Engineer: How does a nanobody grip a site made mostly of β-strands, where greasy side chains lie right beside charged ones? It has to cover the former without stranding the latter away from water. The target is a bacterial SnoaL-like protein.

Target sequence: MNPTLERFKATFNELNADNLDRLDAVYAADVDFRDPVHALRGFDALRAYYRRLYAGVEACRFDYTDTVVQGGTAVVLWTMHLRHRRFRPGETLVLDGASHLGFGERVYRHHDYFDMGAFIYERVPVLGAVIRRIKSGL

Starting nanobody: QVQLVESGGGLVQAGGSLRLSCAASGSTSSISLFGWYRQAPGKQRDFLAVIKSSGSTIYADSVKGRFTISRDNAKNTAYLQMNSLKVEDTAVYYCAATTSANSEGSYWGQGTQVTVSS

Analyst: All structures and binding effects here are computed from modelled interfaces, not measured. Numbering runs sequentially along each chain, without an antibody scheme.

At the start, binder Leu33, Val50 and Lys52 gather around target Leu77, while binder Phe47 and Ile58 meet target Tyr113. Binder Tyr37, Ser106 and Trp108 cover target Val68. Among the polar contacts, binder Ser32 and Thr98 hydrogen-bond to target Asp66, and binder Glu104 forms a salt bridge with target Lys9.

Engineer: Does the nanobody's Ile58→Met + Ser106→Met variant lose affinity for the target?

Analyst: Yes, predicted affinity falls sharply. Ile58 in CDR2 lies against target Gly97, Ala98, Tyr113 and Asp115, and Ser106 in CDR3 against target Val68. The variant has no reliable bound arrangement. Long methionines may fit these spaces poorly, but either substitution could be responsible.

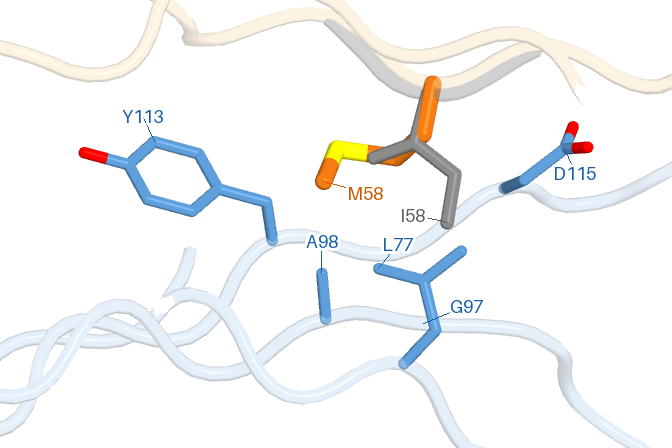
Ile58→Met overlaid on the earlier pose, with the old side chain gray, the new one orange, and target residues, including Ala98 and Tyr113, blue. In every panel, a dashed line is a polar contact in that particular model; only those that persist from model to model count as bonds in the text.

Engineer: Can I order Ser103→Leu without worrying about losing binding?

Analyst: No, binding is expected to drop steeply. Ser103 in CDR3 makes a backbone-to-backbone hydrogen bond with target Thr67, and with leucine the binder cannot be placed confidently. That bond needs no serine hydroxyl, so I suspect leucine's bulk or its effect on loop shape.

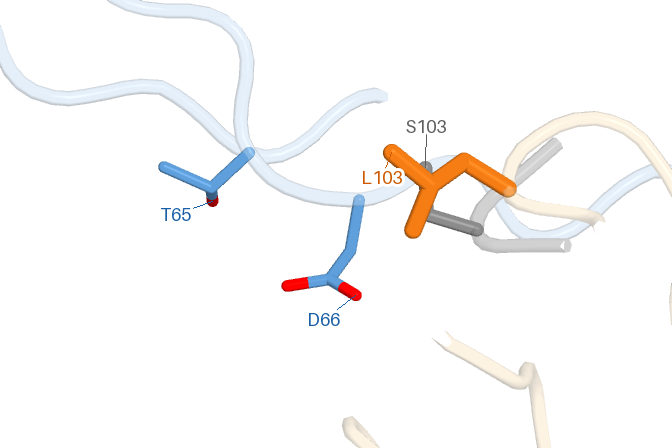
Ser103→Leu beside target Thr65 and Asp66.

Engineer: Is binding gained or reduced with Thr57→Ala + Ile58→Val?

Analyst: Greatly reduced, in the prediction, with no dependable pose. In CDR2, Thr57 only grazes target Asp115, whereas Ile58 covers the patch around target Tyr113. Shortening Ile58 plausibly loosens that packing, although losing the strand-favoring threonine could also matter.

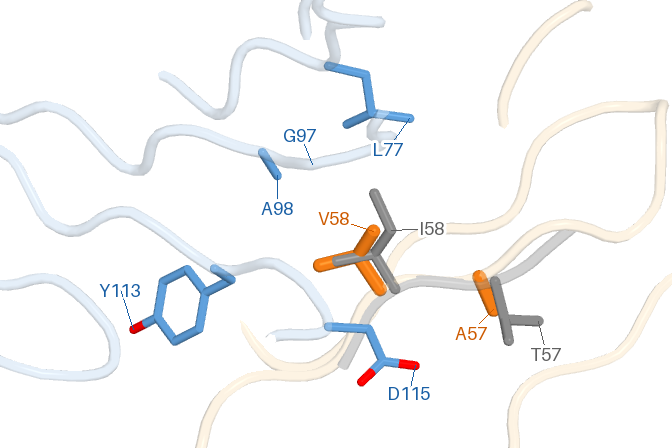
Thr57→Ala + Ile58→Val near target Ala98, Tyr113 and Asp115.

Engineer: If Ser32→Glu + Ser56→Tyr were made, would you call the result a stronger or weaker binder?

Analyst: Neither; it is predicted to be comparable. In CDR1, Glu32 loses serine's hydrogen bond to target Asp66. In CDR2, Tyr56 trades a hydrogen bond with target Asp115 for one to the target's Asp96 backbone, and rests on Asp96 and Gly97. Binder Lys52 gains a bond to target Thr65, while binder Ile58 leaves target Gly97. Gains and losses may cancel, and the starting design stays.

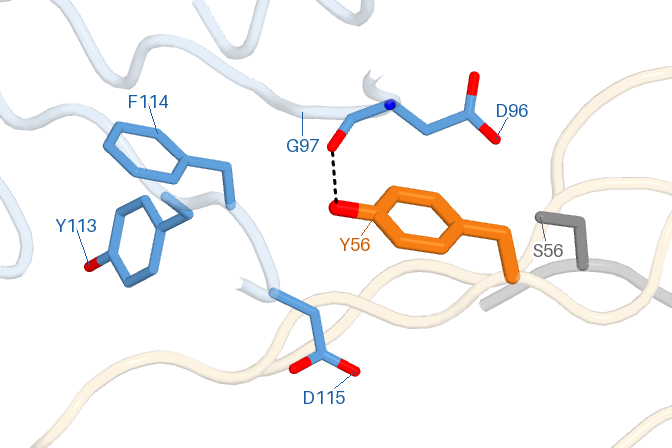
Ser56→Tyr with target Asp96, Gly97 and Asp115.

Engineer: What does Ser56→Ile + Ser103→Pro do to binding?

Analyst: It strengthens predicted binding, making this the best design so far. Ile56 gives up the hydrogen bond to target Asp115 and leans on target Asp96. Pro103 keeps the backbone bond to target Thr67, presumably through its carbonyl, since proline has no amide hydrogen. Binder Lys52 also gains a hydrogen bond to target Thr65. Proline may steady CDR3, but neither substitution can take sole credit. Both carry forward.

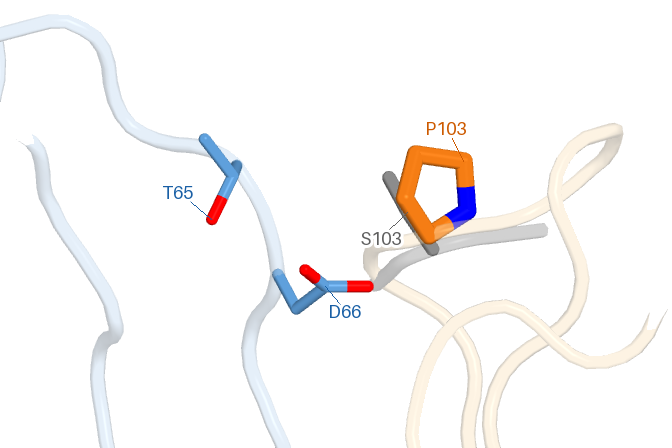
Ser103→Pro beside target Thr65 and Asp66.

Engineer: Does adding Ile56→Leu + Gly105→Asp cost affinity?

Analyst: No, computed affinity is preserved. Leucine rests on target Asp96 as isoleucine does, and CDR3 position 105 only brushes target Thr67 with either residue. Neither substitution is kept.

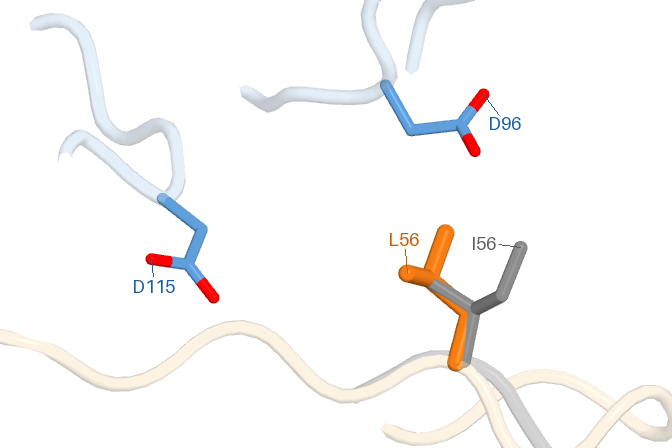
Ile56→Leu near target Asp96 and Asp115.

Engineer: Can I order Gly105→Glu without risking binding?

Analyst: Yes, binding is expected to hold steady. Glutamate, like glycine, hardly reaches target Thr67, so its charge probably stays in water. The best design so far keeps glycine.

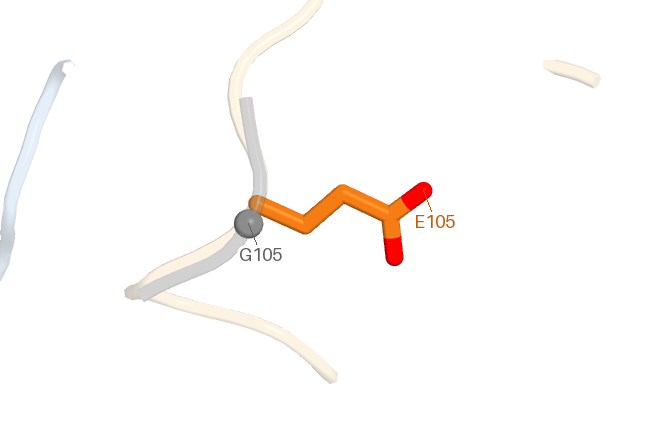
Gly105→Glu, with no target residue close enough to draw.

Engineer: Is binding gained or reduced with Ile58→Tyr + Glu104→Leu?

Analyst: Heavily reduced, by prediction, and the binder's placement becomes uncertain. Tyrosine may be too large for isoleucine's seat on target Gly97, Ala98 and Tyr113. In CDR3, leucine cannot reproduce Glu104's salt bridge to target Lys9. The two effects cannot be separated here.

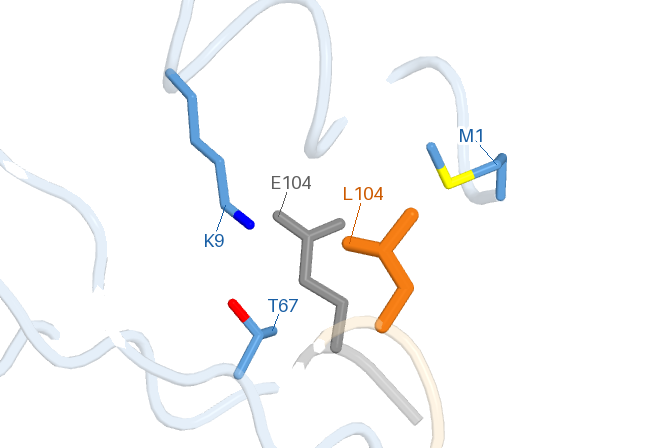
Glu104→Leu overlaid on the earlier pose, with target Met1, Lys9 and Thr67.

Engineer: Would Lys52→Ile + Glu104→Lys make a stronger or weaker binder?

Analyst: Much weaker, as modelled, with no trustworthy pose. Lys52 in CDR2 hydrogen-bonds to target Thr65 and lies along target Leu77, and isoleucine offers only the nonpolar half of that. Lys104 would put a positive charge where glutamate pairs with target Lys9. Either could hurt.

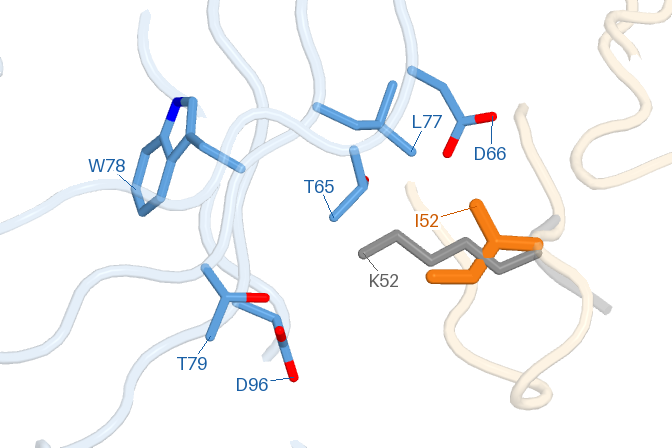
Lys52→Ile overlaid on the earlier pose, near target Thr65, Asp66 and Leu77.

Engineer: What does Lys52→Ala do on its own?

Analyst: It weakens predicted binding severely, and no convincing complex emerges. Alanine lacks both the amine that bonds to target Thr65 and the long chain that meets target Leu77, suggesting that this lysine is an anchor.

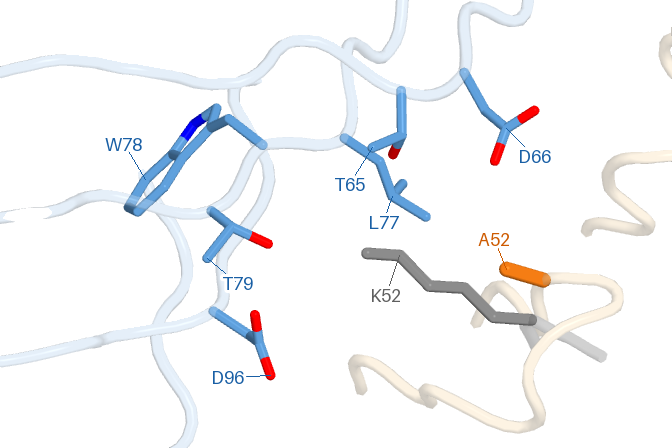
Lys52→Ala facing target Thr65, Asp66 and Leu77.

Engineer: Does the Ser53→Asp variant lose affinity?

Analyst: No, it gains predicted affinity and becomes the best design so far. Neither residue at this CDR2 position touches the target steadily. However, neighboring Lys52 exchanges its hydrogen bond to target Thr65 for a salt bridge with target Asp66. I infer an indirect benefit, with aspartate perhaps helping to orient the lysine.

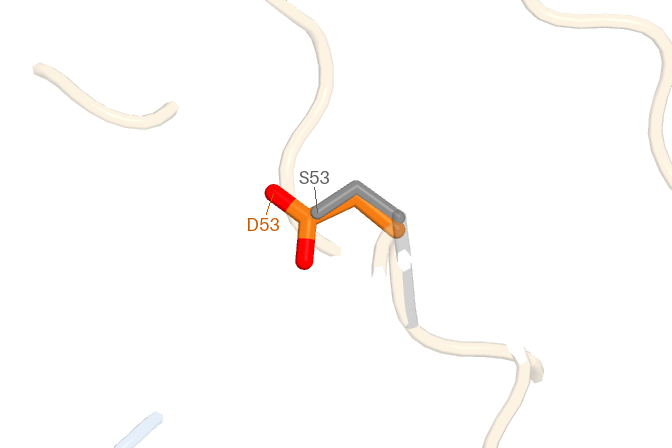
Ser53→Asp, with no target residue near enough to show.

Engineer: Can I order Lys52→Gln on that background without losing binding?

Analyst: No, a large drop is predicted. Glutamine still meets target Leu77 and hydrogen-bonds to target Thr65 and Asp66, but the salt bridge disappears. Binder Pro103 also loses contact with target Asp66, while binder Ser106 gains a bond to the backbone of target Val69. Neutral hydrogen bonds seem a poor replacement for the charge.

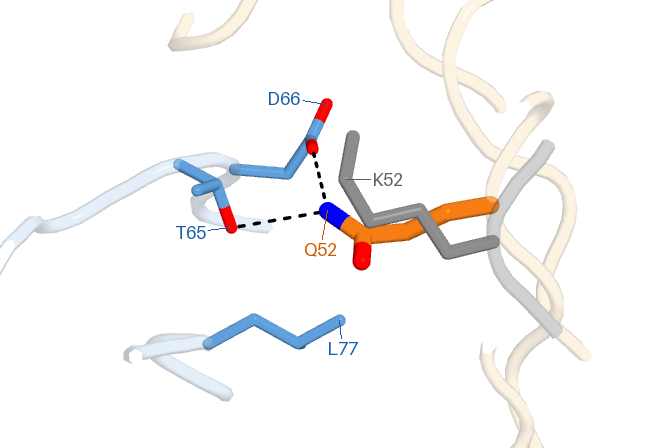
Lys52→Gln with target Thr65, Asp66 and Leu77.

Engineer: Is binding gained or reduced with Ser32→Val + Leu33→Ile?

Analyst: Reduced, by a wide computed margin. In CDR1, Ile33 keeps leucine's contacts and adds target Val68, while binder Tyr37 and Ala60 gain packing elsewhere. But Val32 presses against target Asp66 without serine's hydrogen bond, and binder Thr98 loses its bond to that aspartate too. Covering a carboxylate while removing its partners probably costs more than the added packing returns.

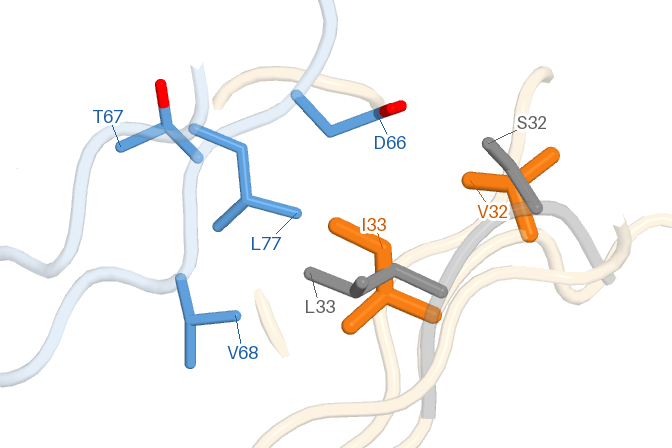
Ser32→Val + Leu33→Ile against target Asp66, Val68 and Leu77.

Engineer: If Val50→Asn + Ile56→Asn were made, would the binder be stronger or weaker?

Analyst: Far weaker in the prediction, which settles on no clear pose. In CDR2, Val50 sits against target Leu77 and Ile56 against target Asp96. A polar amide beside that leucine may lack hydrogen-bond partners, though position 56 could share the blame.

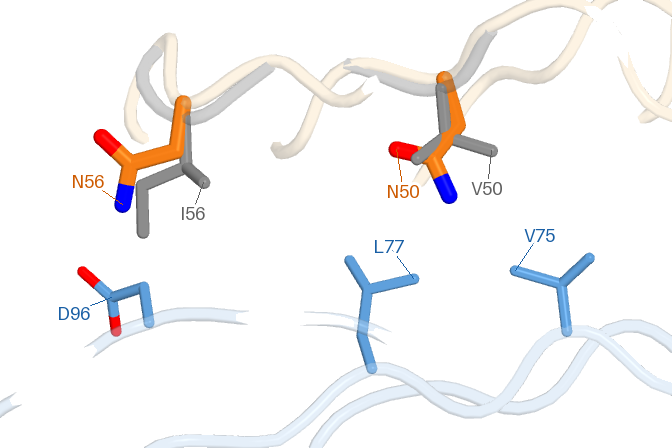
Val50→Asn + Ile56→Asn overlaid on the earlier pose, with target Val75, Leu77 and Asp96.

Engineer: What does Ile56→Lys + Gly105→Ile do to binding?

Analyst: It weakens modelled binding. Lys56 keeps contact with target Asp96 and adds a salt bridge, while position 105 still only skims target Thr67. Binder Ser106 and Trp108 gain bonds to the backbone of target Val69, though binder Lys52 stops packing against target Thr65. These mostly added contacts do not explain the decline.

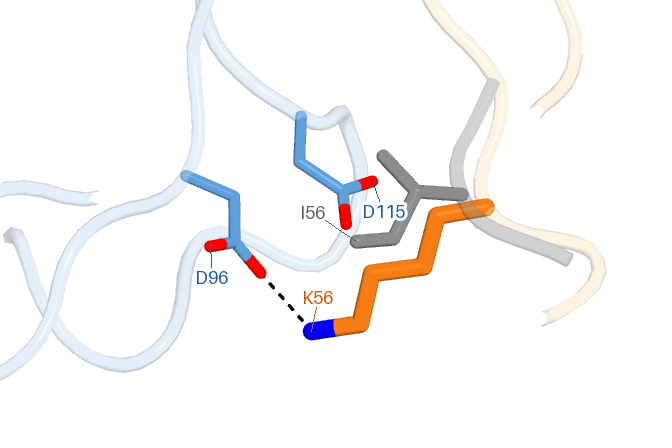
Ile56→Lys near target Asp96 and Asp115.

Engineer: Does the Lys52→Asn variant lose affinity?

Analyst: Yes, much of the predicted affinity is lost, along with any well-defined pose. Asparagine is short and neutral, so it cannot form lysine's salt bridge with target Asp66 and may fall short of target Thr65 and Leu77.

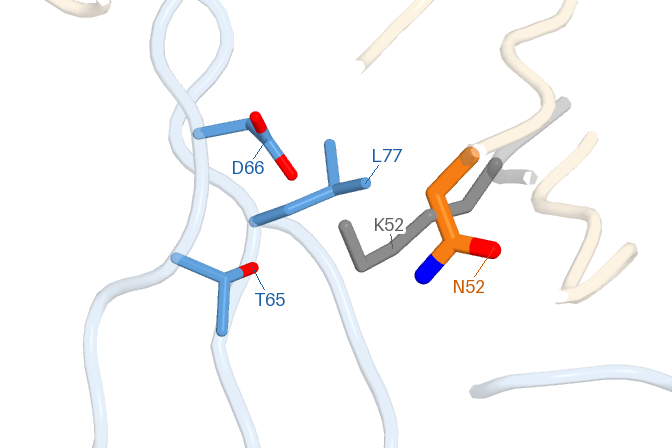
Lys52→Asn opposite target Thr65, Asp66 and Leu77.

Engineer: Can I order Phe34→Met + Ile56→Thr without worrying about binding?

Analyst: No, binding is expected to fall a long way. Thr56 scarcely reaches target Asp96, where isoleucine packs, and binder Pro103 slips off target Asp66. Position 34 in CDR1 has no steady target contact either way, so any effect there may come through the nanobody's internal packing. Each substitution's share is unresolved.

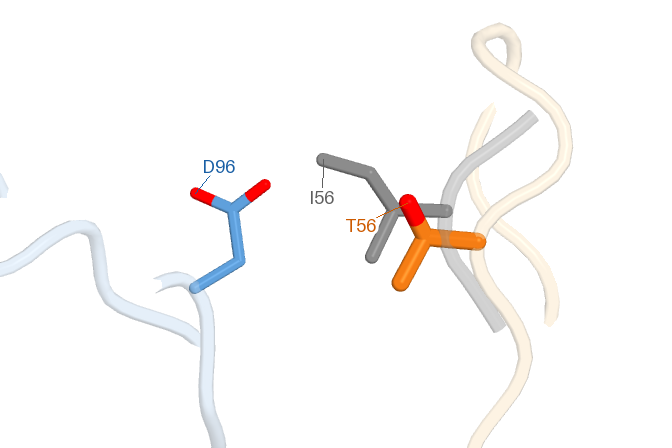
Ile56→Thr beside target Asp96.

Engineer: Which design comes out best overall?

Analyst: The one carrying Ser53→Asp + Ser56→Ile + Ser103→Pro. It is predicted to bind far better than the start, with a confidently modelled interface.

Final sequence: QVQLVESGGGLVQAGGSLRLSCAASGSTSSISLFGWYRQAPGKQRDFLAVIKDSGITIYADSVKGRFTISRDNAKNTAYLQMNSLKVEDTAVYYCAATTSANPEGSYWGQGTQVTVSS

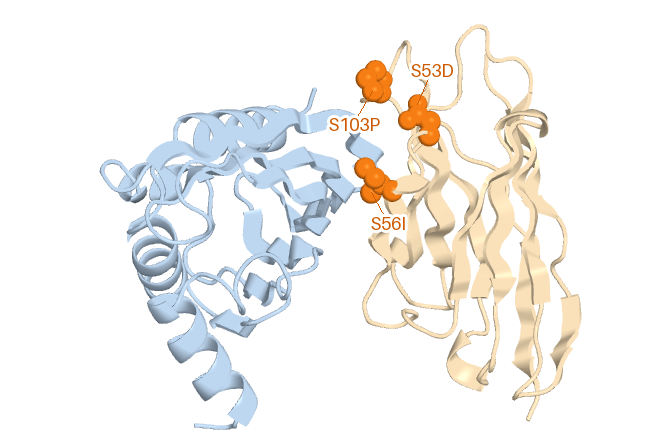
The final complex, with the target pale blue, the binder pale orange, and binder Asp53, Ile56 and Pro103 as orange spheres.

Engineer: So what does this target want from a binder?

Analyst: The predictions favor polar partners around target Asp66: a long, positive side chain at binder position 52 and small hydroxyl-bearing ones at 32 and 98. Binder Asp53 seems to help indirectly.

They also favor nonpolar cover nearby, with binder Leu33 and Val50 on target Leu77, binder Phe47 and Ile58 around target Tyr113, and binder Tyr37 and Trp108 on target Val68. In CDR3, Pro103 holds the backbone bond to target Thr67 and acidic Glu104 pairs with target Lys9. Binder position 56 does well with isoleucine or leucine, and 105 tolerates an acid. Much of this rests on contacts or paired substitutions, so it is less certain than the case for Lys52.

The predictions argue against replacing Lys52 or putting leucine at 103 and, more tentatively, against reshaping Ile58, removing Glu104's negative charge, making Val50 polar, or trading hydrogen bonds to target Asp66 for extra packing.